# Designing a minibinder for a Prolixibacteraceae outer membrane β-barrel protein

The target is an outer membrane protein β-barrel domain-containing protein from Prolixibacteraceae, and the sequence used here may be only one domain of it.

Target sequence: MAKLFSFILILIPSFIYAQKSPTYLSLEAGGNGLVASVNYGRPIYTGYRYKLIFQAGLGWPPKVASSTSAFNIPTQFTCNFGQKDFFFEAGVGTSLLFNTRMNETIQSNELYISPVIGFRHESNNWFGRVFLCPLFHVTGDYLQDDVTRDFIKFGAAIGAIL

The site is a largely hydrophobic face of β-strands, together with a helical stretch near the target's N-terminus. The binder is a 64-residue minibinder that meets it with two helices.

Starting binder sequence: SSSLKIIILVHAKAILAVLEFLRDEVRERMRERGATPEDEREEAENEEMIRQMRAIIEATEEAN

The predicted pose of the binder on its target:
């Protein structure tokens, strides 16, 4: 517990430093946010022909017959190669699903990880993304079997550059 | 929780690997064409971020 809180305190200076760069806010359909999600992102490194972007969000998972998922937390780290308006994206992501049975508190969760490959277009104030992020189950109960069925997750997003 | 630990490690290790690759690219550029003030700044920022990622990974791996 104490070491984990110390870890959080190390992260706070990193967020303060990142406040000198733009903020990304987006709405996503599909992807590791599942049905739909709202995502916050920031560049964490900017070079000549690339930038590294981290994003995290709050998602709406699909409803399954055996349980009701309340929400999920998608995260992504992507390397964005290109310049000006167009970038090829490659990276990793996670999705943490919080599952709730009817009339109960959240009883379990599932964690998925994914590779991410896609394209990003930025204009002055807006950006769009299309990407593939197949999900692989890592931990937790298999209450969300329909989410892990063999299919590639496709995602699309539109967002603001603030 | 163990899920949070995995999330942190997946991202921090991926970020670190990319930063190490970029550091080597910047250093090779500096050797081949001479260092500019921009190159030196990029290397310094990159090294600071590498230190931060290594600290995050170490702290996370020591947590239960």
């Amino acid at each position: 517990m104490a070491k984990l809180f110390s870890f959080i305190l190390i992260l706070i200076p990193s967020f303060i430093y990142a406040q000198k760069s733009p903020t990304y806010l987006s709405l996503e359909a599909g992807g590791n946010g599942l049905v739909a999600s709202v995502n916050y992102g920031r560049p964490i490194y900017t070079g000549y022909r690339y930038k590294l972007i981290f994003q995290a969000g709050l998602g709406w998972p699909p409803k399954v017959a055996s349980s009701t998922s309340a929400f999920n937390i998608p995260t992504q780290f992507t390397c964005n190669f290109g310049q000006k308006d167009f970038f090829f994206e490659a990276g990793v992501g996670t999705s943490l699903l919080f599952n709730t049975r009817m009339n109960e508190t959240i009883q379990s969760n599932e964690l998925y990880i994914s590779p991410v490959i896609g394209f990003r277009h930025e204009s002055n104030n807006w950006f769009g993304r299309v990407f593939l992020c197949p999900l692989f189950h890592v931990t937790g109960d298999y209450l969300q079997d329909d989410v892990t069925r063999d299919f590639i997750k496709f995602g699309a997003a539109i967002g603001a550059i603030l | 929780s163990s899920s949070l630990k995995i999330i942190i490690l997946v991202h921090a290790k991926a970020i670190l690997a990319v930063l190490e690759f970029l550091r080597d690219e910047v250093r090779e550029r500096m050797r081949e064409r001479g260092a500019t003030p921009e190159d030196e700044r990029e290397e310094a920022e990159n090294e600071e971020m590498i230190r931060q990622m290594r600290a995050i990974i170490e702290a996370t791996e020591e947590a239960n």

At the start, binder helix 1 lies across the strands, from the target's Leu96 and Leu111, past Val92 and Phe77, to Tyr45 and Tyr50. Helix 2 reaches the target's Tyr45 and its N-terminal stretch.

All structures and outcomes here are computed rather than measured, with changes in binding judged by how a structure prediction model scores each variant's interface. Every candidate is built on the running best and compared with it.

## 1. L22A

Binder Leu22, in helix 1, rests against the target's Tyr45 and Tyr50. With alanine there, the candidate scores below the starting design and is dropped.

Ala22 keeps Tyr50 but no longer reaches Tyr45, while binder Thr60 picks up the target's Leu4. A methyl group probably covers too little of the two aromatic rings to replace leucine.

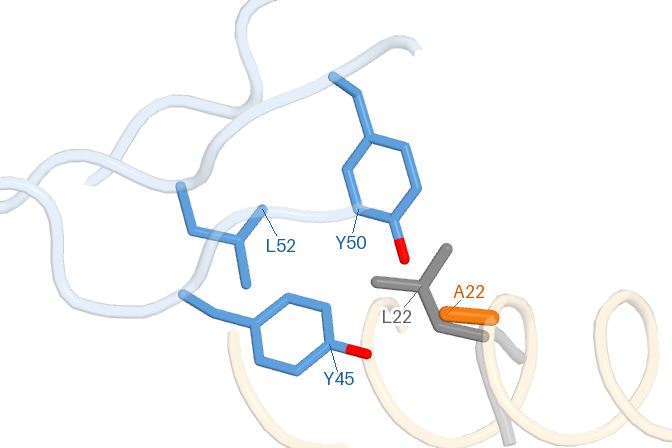
L22A beside the target's Tyr45, Tyr50 and Leu52, with the old side chain in gray, the new one in orange and target residues in blue. The close-ups each come from a single predicted structure, whose polar contacts are dashed; the text follows the consensus of the predictions, so the two can differ.

## 2. H11A/L19K/A59F

In helix 1, His11 sits against the target's Phe54, Thr75, Gln76 and Val92 and hydrogen-bonds to Thr75, while Leu19 only grazes Tyr45 and Leu52. Ala59 in helix 2 has no stable target contact. The candidate ranks far lower and is discarded.

The model cannot place this binder confidently. Losing histidine's ring and hydrogen bond is a plausible cause, but the added charge at 19 or bulk at 59 could also contribute.

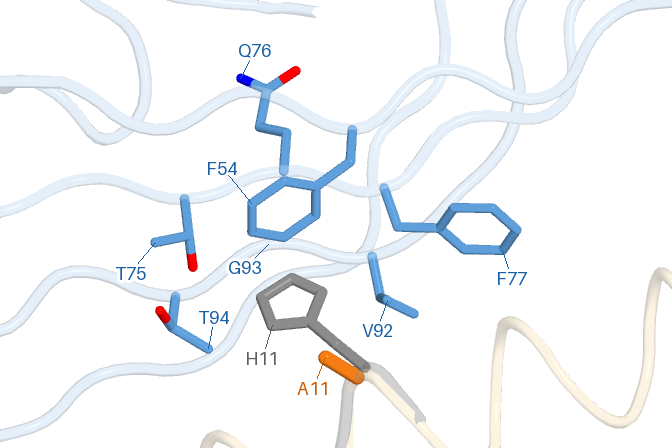
H11A, laid onto the earlier design's pose, among target residues including Phe54, Thr75, Gln76 and Val92.

## 3. I15T/V18G/L22A

These binder residues form a hydrophobic stripe along helix 1: Ile15 contacts the target's Ile44 and Phe77, Val18 contacts Leu52, Phe77 and Cys79, and Leu22 contacts Tyr45 and Tyr50. Predicted affinity decreases sharply, so the starting design stays.

Thr15 retains only Phe77, and Gly18 hardly reaches Leu52 and Cys79. Ala22 still meets both tyrosines, with a backbone hydrogen bond to Tyr50. New contacts from binder Leu19, Phe21 and Glu25 do not compensate. The stripe has likely lost too much nonpolar surface, and glycine may also weaken the helix.

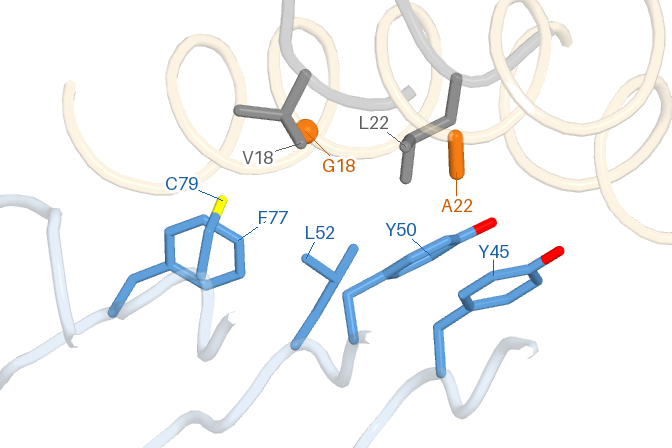
L22A and V18G with the target's Tyr45, Tyr50, Leu52, Phe77 and Cys79.

## 4. E42I

Binder Glu42, in helix 2, hydrogen-bonds to the target's Tyr45. By the score, the isoleucine variant is far inferior, and it is set aside.

No reliable binding pose emerges. Isoleucine cannot accept a hydrogen bond from a tyrosine hydroxyl, and its branched, nonpolar side chain may fit poorly where a flexible, polar one sat.

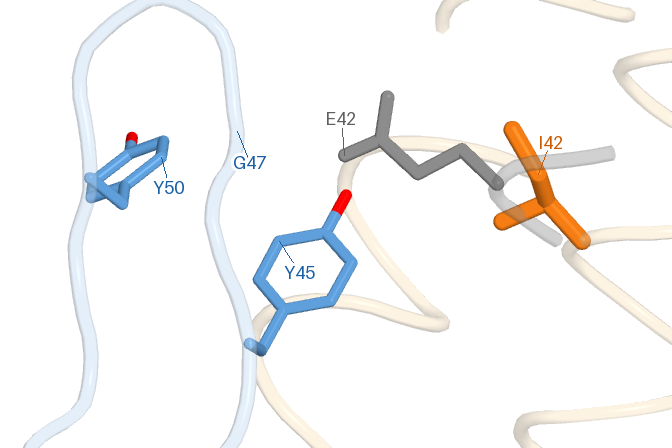
E42I near the target's Tyr45, Gly47 and Tyr50.

## 5. S3Q/E47D

Binder Ser3, at the start of helix 1, only brushes the target's Leu96, Asn109, Leu111 and Thr139. Glu47 in helix 2 makes no lasting target contact. This candidate scores above the starting design and becomes the running best.

Gln3 lies against Leu96 and Leu111 and hydrogen-bonds to Thr139 and the backbone of Asn109. Further along, binder Ala14, Phe21 and Leu22 gain the target's Val92, Tyr50 and Leu52, respectively. Asp47 stays out of contact, so glutamine's longer reach is the likelier explanation, though neither substitution is tested alone.

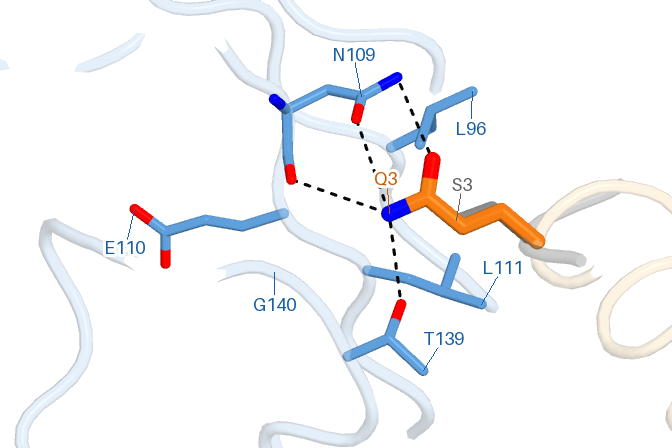
S3Q with target residues including Leu96, Asn109, Leu111 and Thr139.

## 6. T60I

Binder Thr60, late in helix 2, lightly touches the target's Phe7. The substitution ranks far lower than the running best and is not kept.

Ile60 has no consistent target contact. Elsewhere, binder Leu19 and Glu42 lose their packing against the target's Tyr45, and Arg29 loses Tyr48. These distant changes suggest a shift in how the binder sits, but the local contacts do not explain so large a drop.

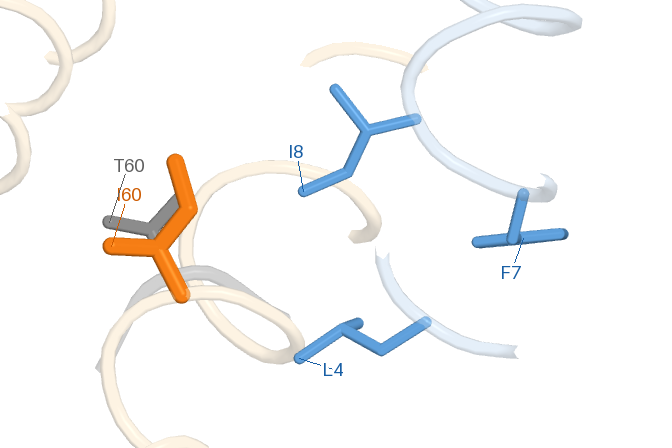
T60I near the target's Leu4, Phe7 and Ile8.

## 7. L4R/A55L

Binder Leu4, in helix 1, makes glancing contact with the target's Leu4 and Ile8, and binder Ala55 in helix 2 has no steady partner on the target. The pair scores far below the running best and is dropped.

The predicted pose is too uncertain to interpret. Arginine may be unwelcome beside a hydrophobic stretch, or the larger Leu55 may disturb the binder's own packing.

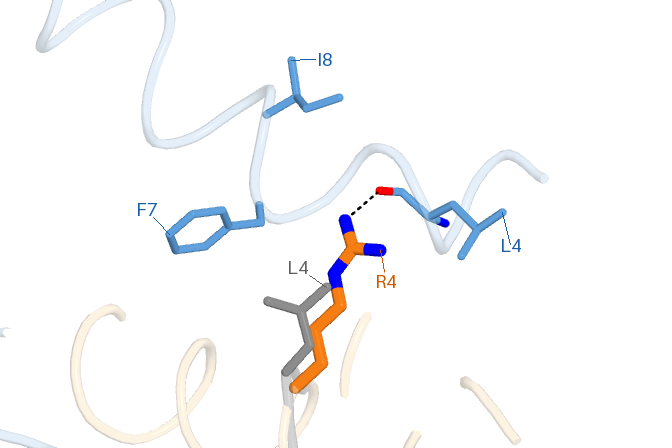
L4R near the target's Leu4, Phe7 and Ile8.

## 8. L22Q

Binder Leu22 now contacts the target's Tyr45, Tyr50 and Leu52. With glutamine, predicted affinity decreases steeply, and leucine is retained.

Gln22 holds only Tyr50. Binder His11 trades the target's Gln76 for Phe77 and Thr94, while binder Phe21 and Arg29 lose Tyr50 and Tyr48. Taken with L22A, this suggests that the position needs both size and hydrophobicity: alanine lacks the first and glutamine the second.

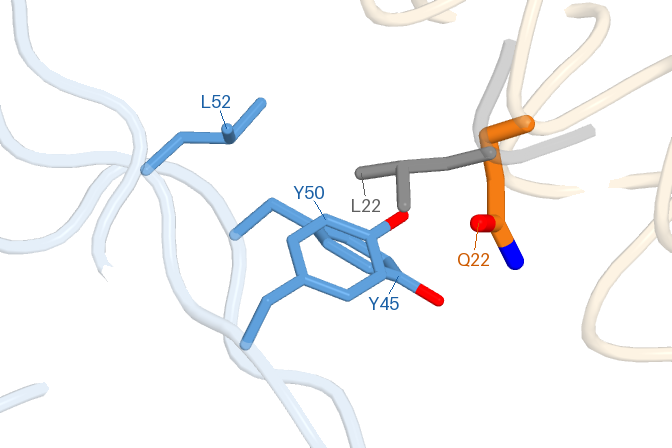
L22Q beside the target's Tyr45, Tyr50 and Leu52.

## 9. N46H

Binder Asn46, in helix 2, is just within reach of the target's Tyr45. The histidine variant ranks higher and takes over as the running best.

His46 packs against Tyr45 and hydrogen-bonds to Tyr50. Binder Glu45 also gains packing and a hydrogen bond with the target's Tyr45, while binder Leu19 and Leu22 lose that residue and Phe21 loses Tyr50. Helix 2 thus takes on more of the tyrosine pair, probably because the ring offers more packing surface than asparagine.

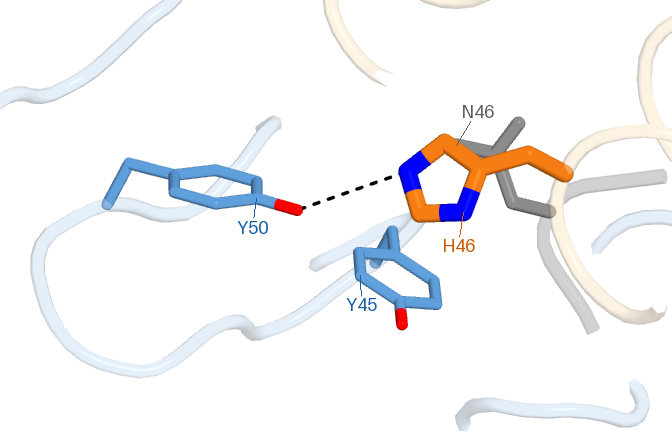
N46H with the target's Tyr45 and Tyr50.

## 10. A14M/E42K

Binder Ala14, in helix 1, faces the target's Phe77 and Val92, and Glu42 by now only skims Tyr45 and Tyr50. The candidate is inferior by the score, leaving the running best unchanged.

Met14 finds the same partners as alanine, and Lys42 just grazes Tyr45. Binder Ile8 gains the target's Phe7, but binder Glu45 loses its packing on Tyr45 and His46 its hydrogen bond to Tyr50. Either crowding at 14 or charge reversal at 42 could be responsible.

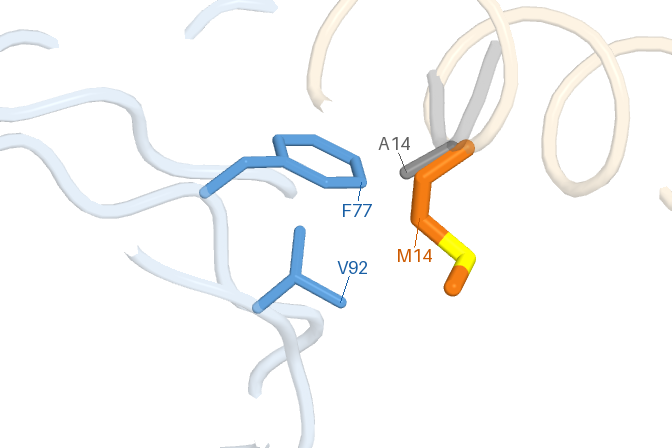
A14M against the target's Phe77 and Val92.

## 11. Q3I/H11Q

Binder Gln3 contacts the target's Leu96 and Leu111 and hydrogen-bonds to Asn109 and Thr139. His11 lies among Phe54, Thr75, Gln76 and Val92, hydrogen-bonded to Thr75. Replacing both gives a candidate that scores far below the running best and is rejected.

The model settles on no dependable pose. Isoleucine cannot make Gln3's side-chain hydrogen bonds, and glutamine at 11 stays polar but lacks a ring. Either loss might account for the result.

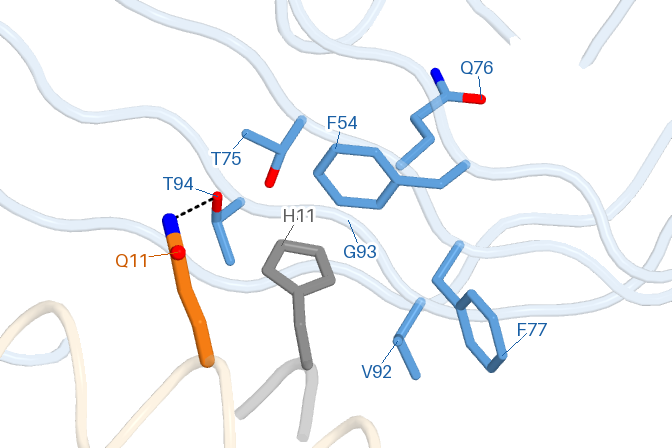
H11Q among target residues including Phe54, Thr75, Gln76 and Val92.

## 12. E45D

Binder Glu45, in helix 2, both packs against and hydrogen-bonds to the target's Tyr45. Predicted affinity is essentially unchanged with aspartate, and the running best stays.

Asp45 preserves both interactions, and binder Glu42 gains a hydrogen bond to Tyr50. The tyrosine appears close enough for either length of acidic side chain.

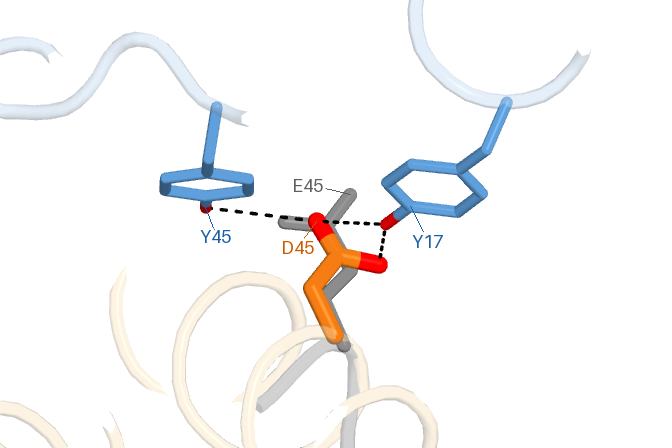
E45D with the target's Tyr17 and Tyr45.

## 13. H11L/E42L/H46F

Binder His11 occupies its site around the target's Thr75, Glu42 lightly touches Tyr45 and Tyr50, and His46 packs on Tyr45 and hydrogen-bonds to Tyr50. This candidate ranks far lower and is not carried forward.

The binder adopts a different pose. Leu11 meets the target's Leu27 and Glu28, Leu42 meets Pro62, Asp145 and Val147, and Phe46 meets Pro62. Polar groups may help fix the binder's position on a surface where hydrophobic side chains can settle in many places.

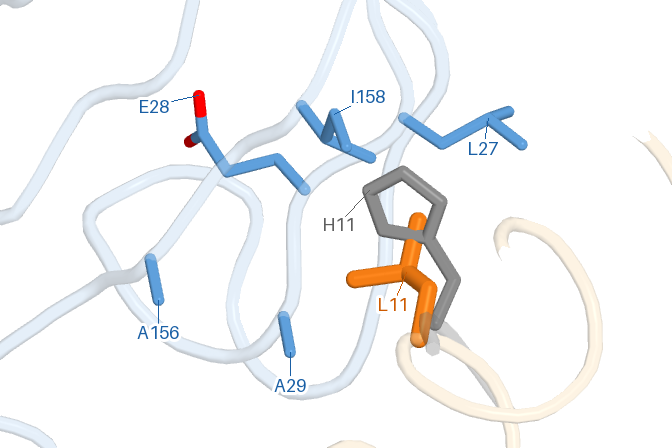
H11L, with the earlier binder laid onto the candidate's pose, near target residues including Leu27, Glu28 and Ala29.

## 14. K13S/V26A/H46L

Binder Lys13 and Val26, in helix 1, have no regular target contacts, whereas His46 engages both Tyr45 and Tyr50. The candidate scores about level with the running best, which is kept.

Ser13 and Ala26 remain off the interface. Leu46 still packs against Tyr45 but has no hydrogen bond to Tyr50. Unless the other substitutions mask a cost, covering Tyr45 seems to matter more here than that bond.

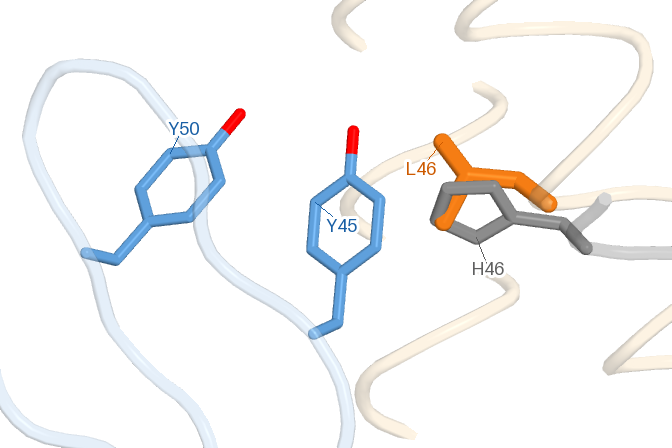
H46L with the target's Tyr45 and Tyr50.

## 15. I7W/E42I/I56Y

Binder Ile7, in helix 1, nestles against the target's Thr94, Leu96 and Leu111. In helix 2, Glu42 brushes Tyr45 and Tyr50, and Ile56 contacts the target's Leu11. Predicted affinity decreases greatly, and the candidate is dropped.

No pose is predicted with confidence. E42I did the same alone in an earlier background, so the result says little about the two aromatic substitutions, although tryptophan could crowd the space at 7.

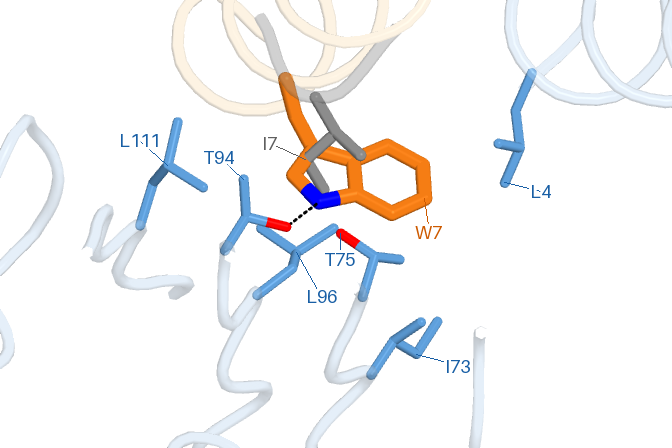
I7W among target residues including Thr94, Leu96 and Leu111.

## 16. L19T/E45D/Q52L

Binder Leu19 has only a marginal contact with the target's Leu52, binder Glu45 packs against and hydrogen-bonds to Tyr45, and binder Gln52 now has no stable target contact. The combination is superior by the score and becomes the running best.

Thr19 and Asp45 keep their predecessors' contacts, and binder Leu52 just reaches the target's Ile16. Binder Leu4, Ile8 and Glu42 gain packing on Lys3, Ser6 and Tyr45, respectively, while His11 loses Val92 and Met49 loses Tyr45. E45D alone made little difference, which points to the other substitutions or to the combination. The contacts give no clear reason for the gain.

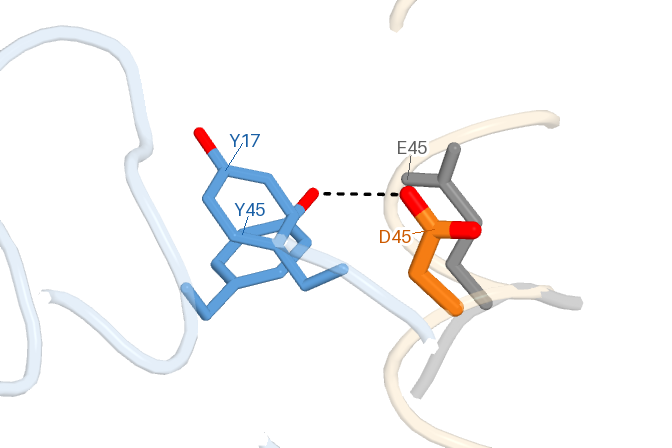
E45D with the target's Tyr17 and Tyr45.

## The final design

The best design overall is candidate 16, carrying S3Q/L19T/E45D/N46H/E47D/Q52L. It ranks far higher than the starting design, and its interface is predicted with confidence.

Final binder sequence: SSQLKIIILVHAKAILAVTEFLRDEVRERMRERGATPEDEREEADHDEMIRLMRAIIEATEEAN

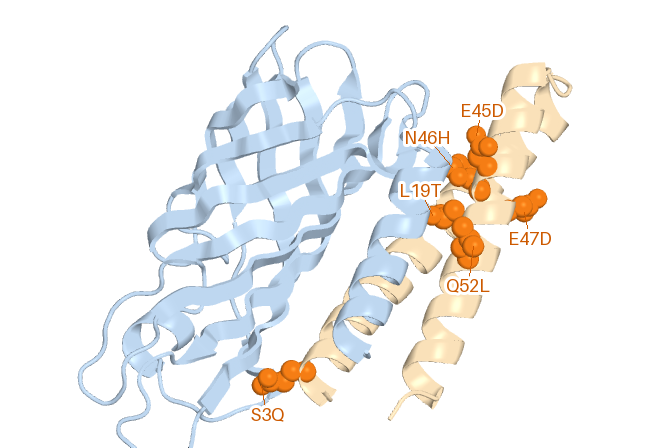
The whole final complex, with the target in pale blue, the binder in pale orange and side chains that differ from the start as orange spheres.

## What this target wants from a binder

The predictions favor a hydrophobic helix face across the strands. Binder Ile6 and Ile7 cover the area around the target's Leu111, Val10 and Ala14 meet Val92, and Ile15 and Val18 surround Phe77. Position 22 favors a sizeable nonpolar side chain such as leucine against the target's Tyr50 and Leu52, the preference best supported by single substitutions.

Polar residues appear to hold that face in position: glutamine at 3 reaches the target's Asn109 and Thr139, and histidine at 11 bonds to Thr75. Every candidate replacing His11 scores far lower, though each also carries other changes.

On helix 2, the predictions favor a cluster around the target's Tyr45 and Tyr50, with glutamate at 42, either acid at 45, and a side chain at 46 that packs on Tyr45, such as histidine or apparently leucine. Binder Met49, Met53 and Ile56 add nonpolar contacts with the target's Pro13 and Leu9.

The predictions argue against shrinking the hydrophobic stripe, making position 22 polar, or exchanging several polar contacts for hydrophobic ones at once. They also disfavor isoleucine at 42 or 60, and the latter shows that even a residue with little target contact may not be free to change.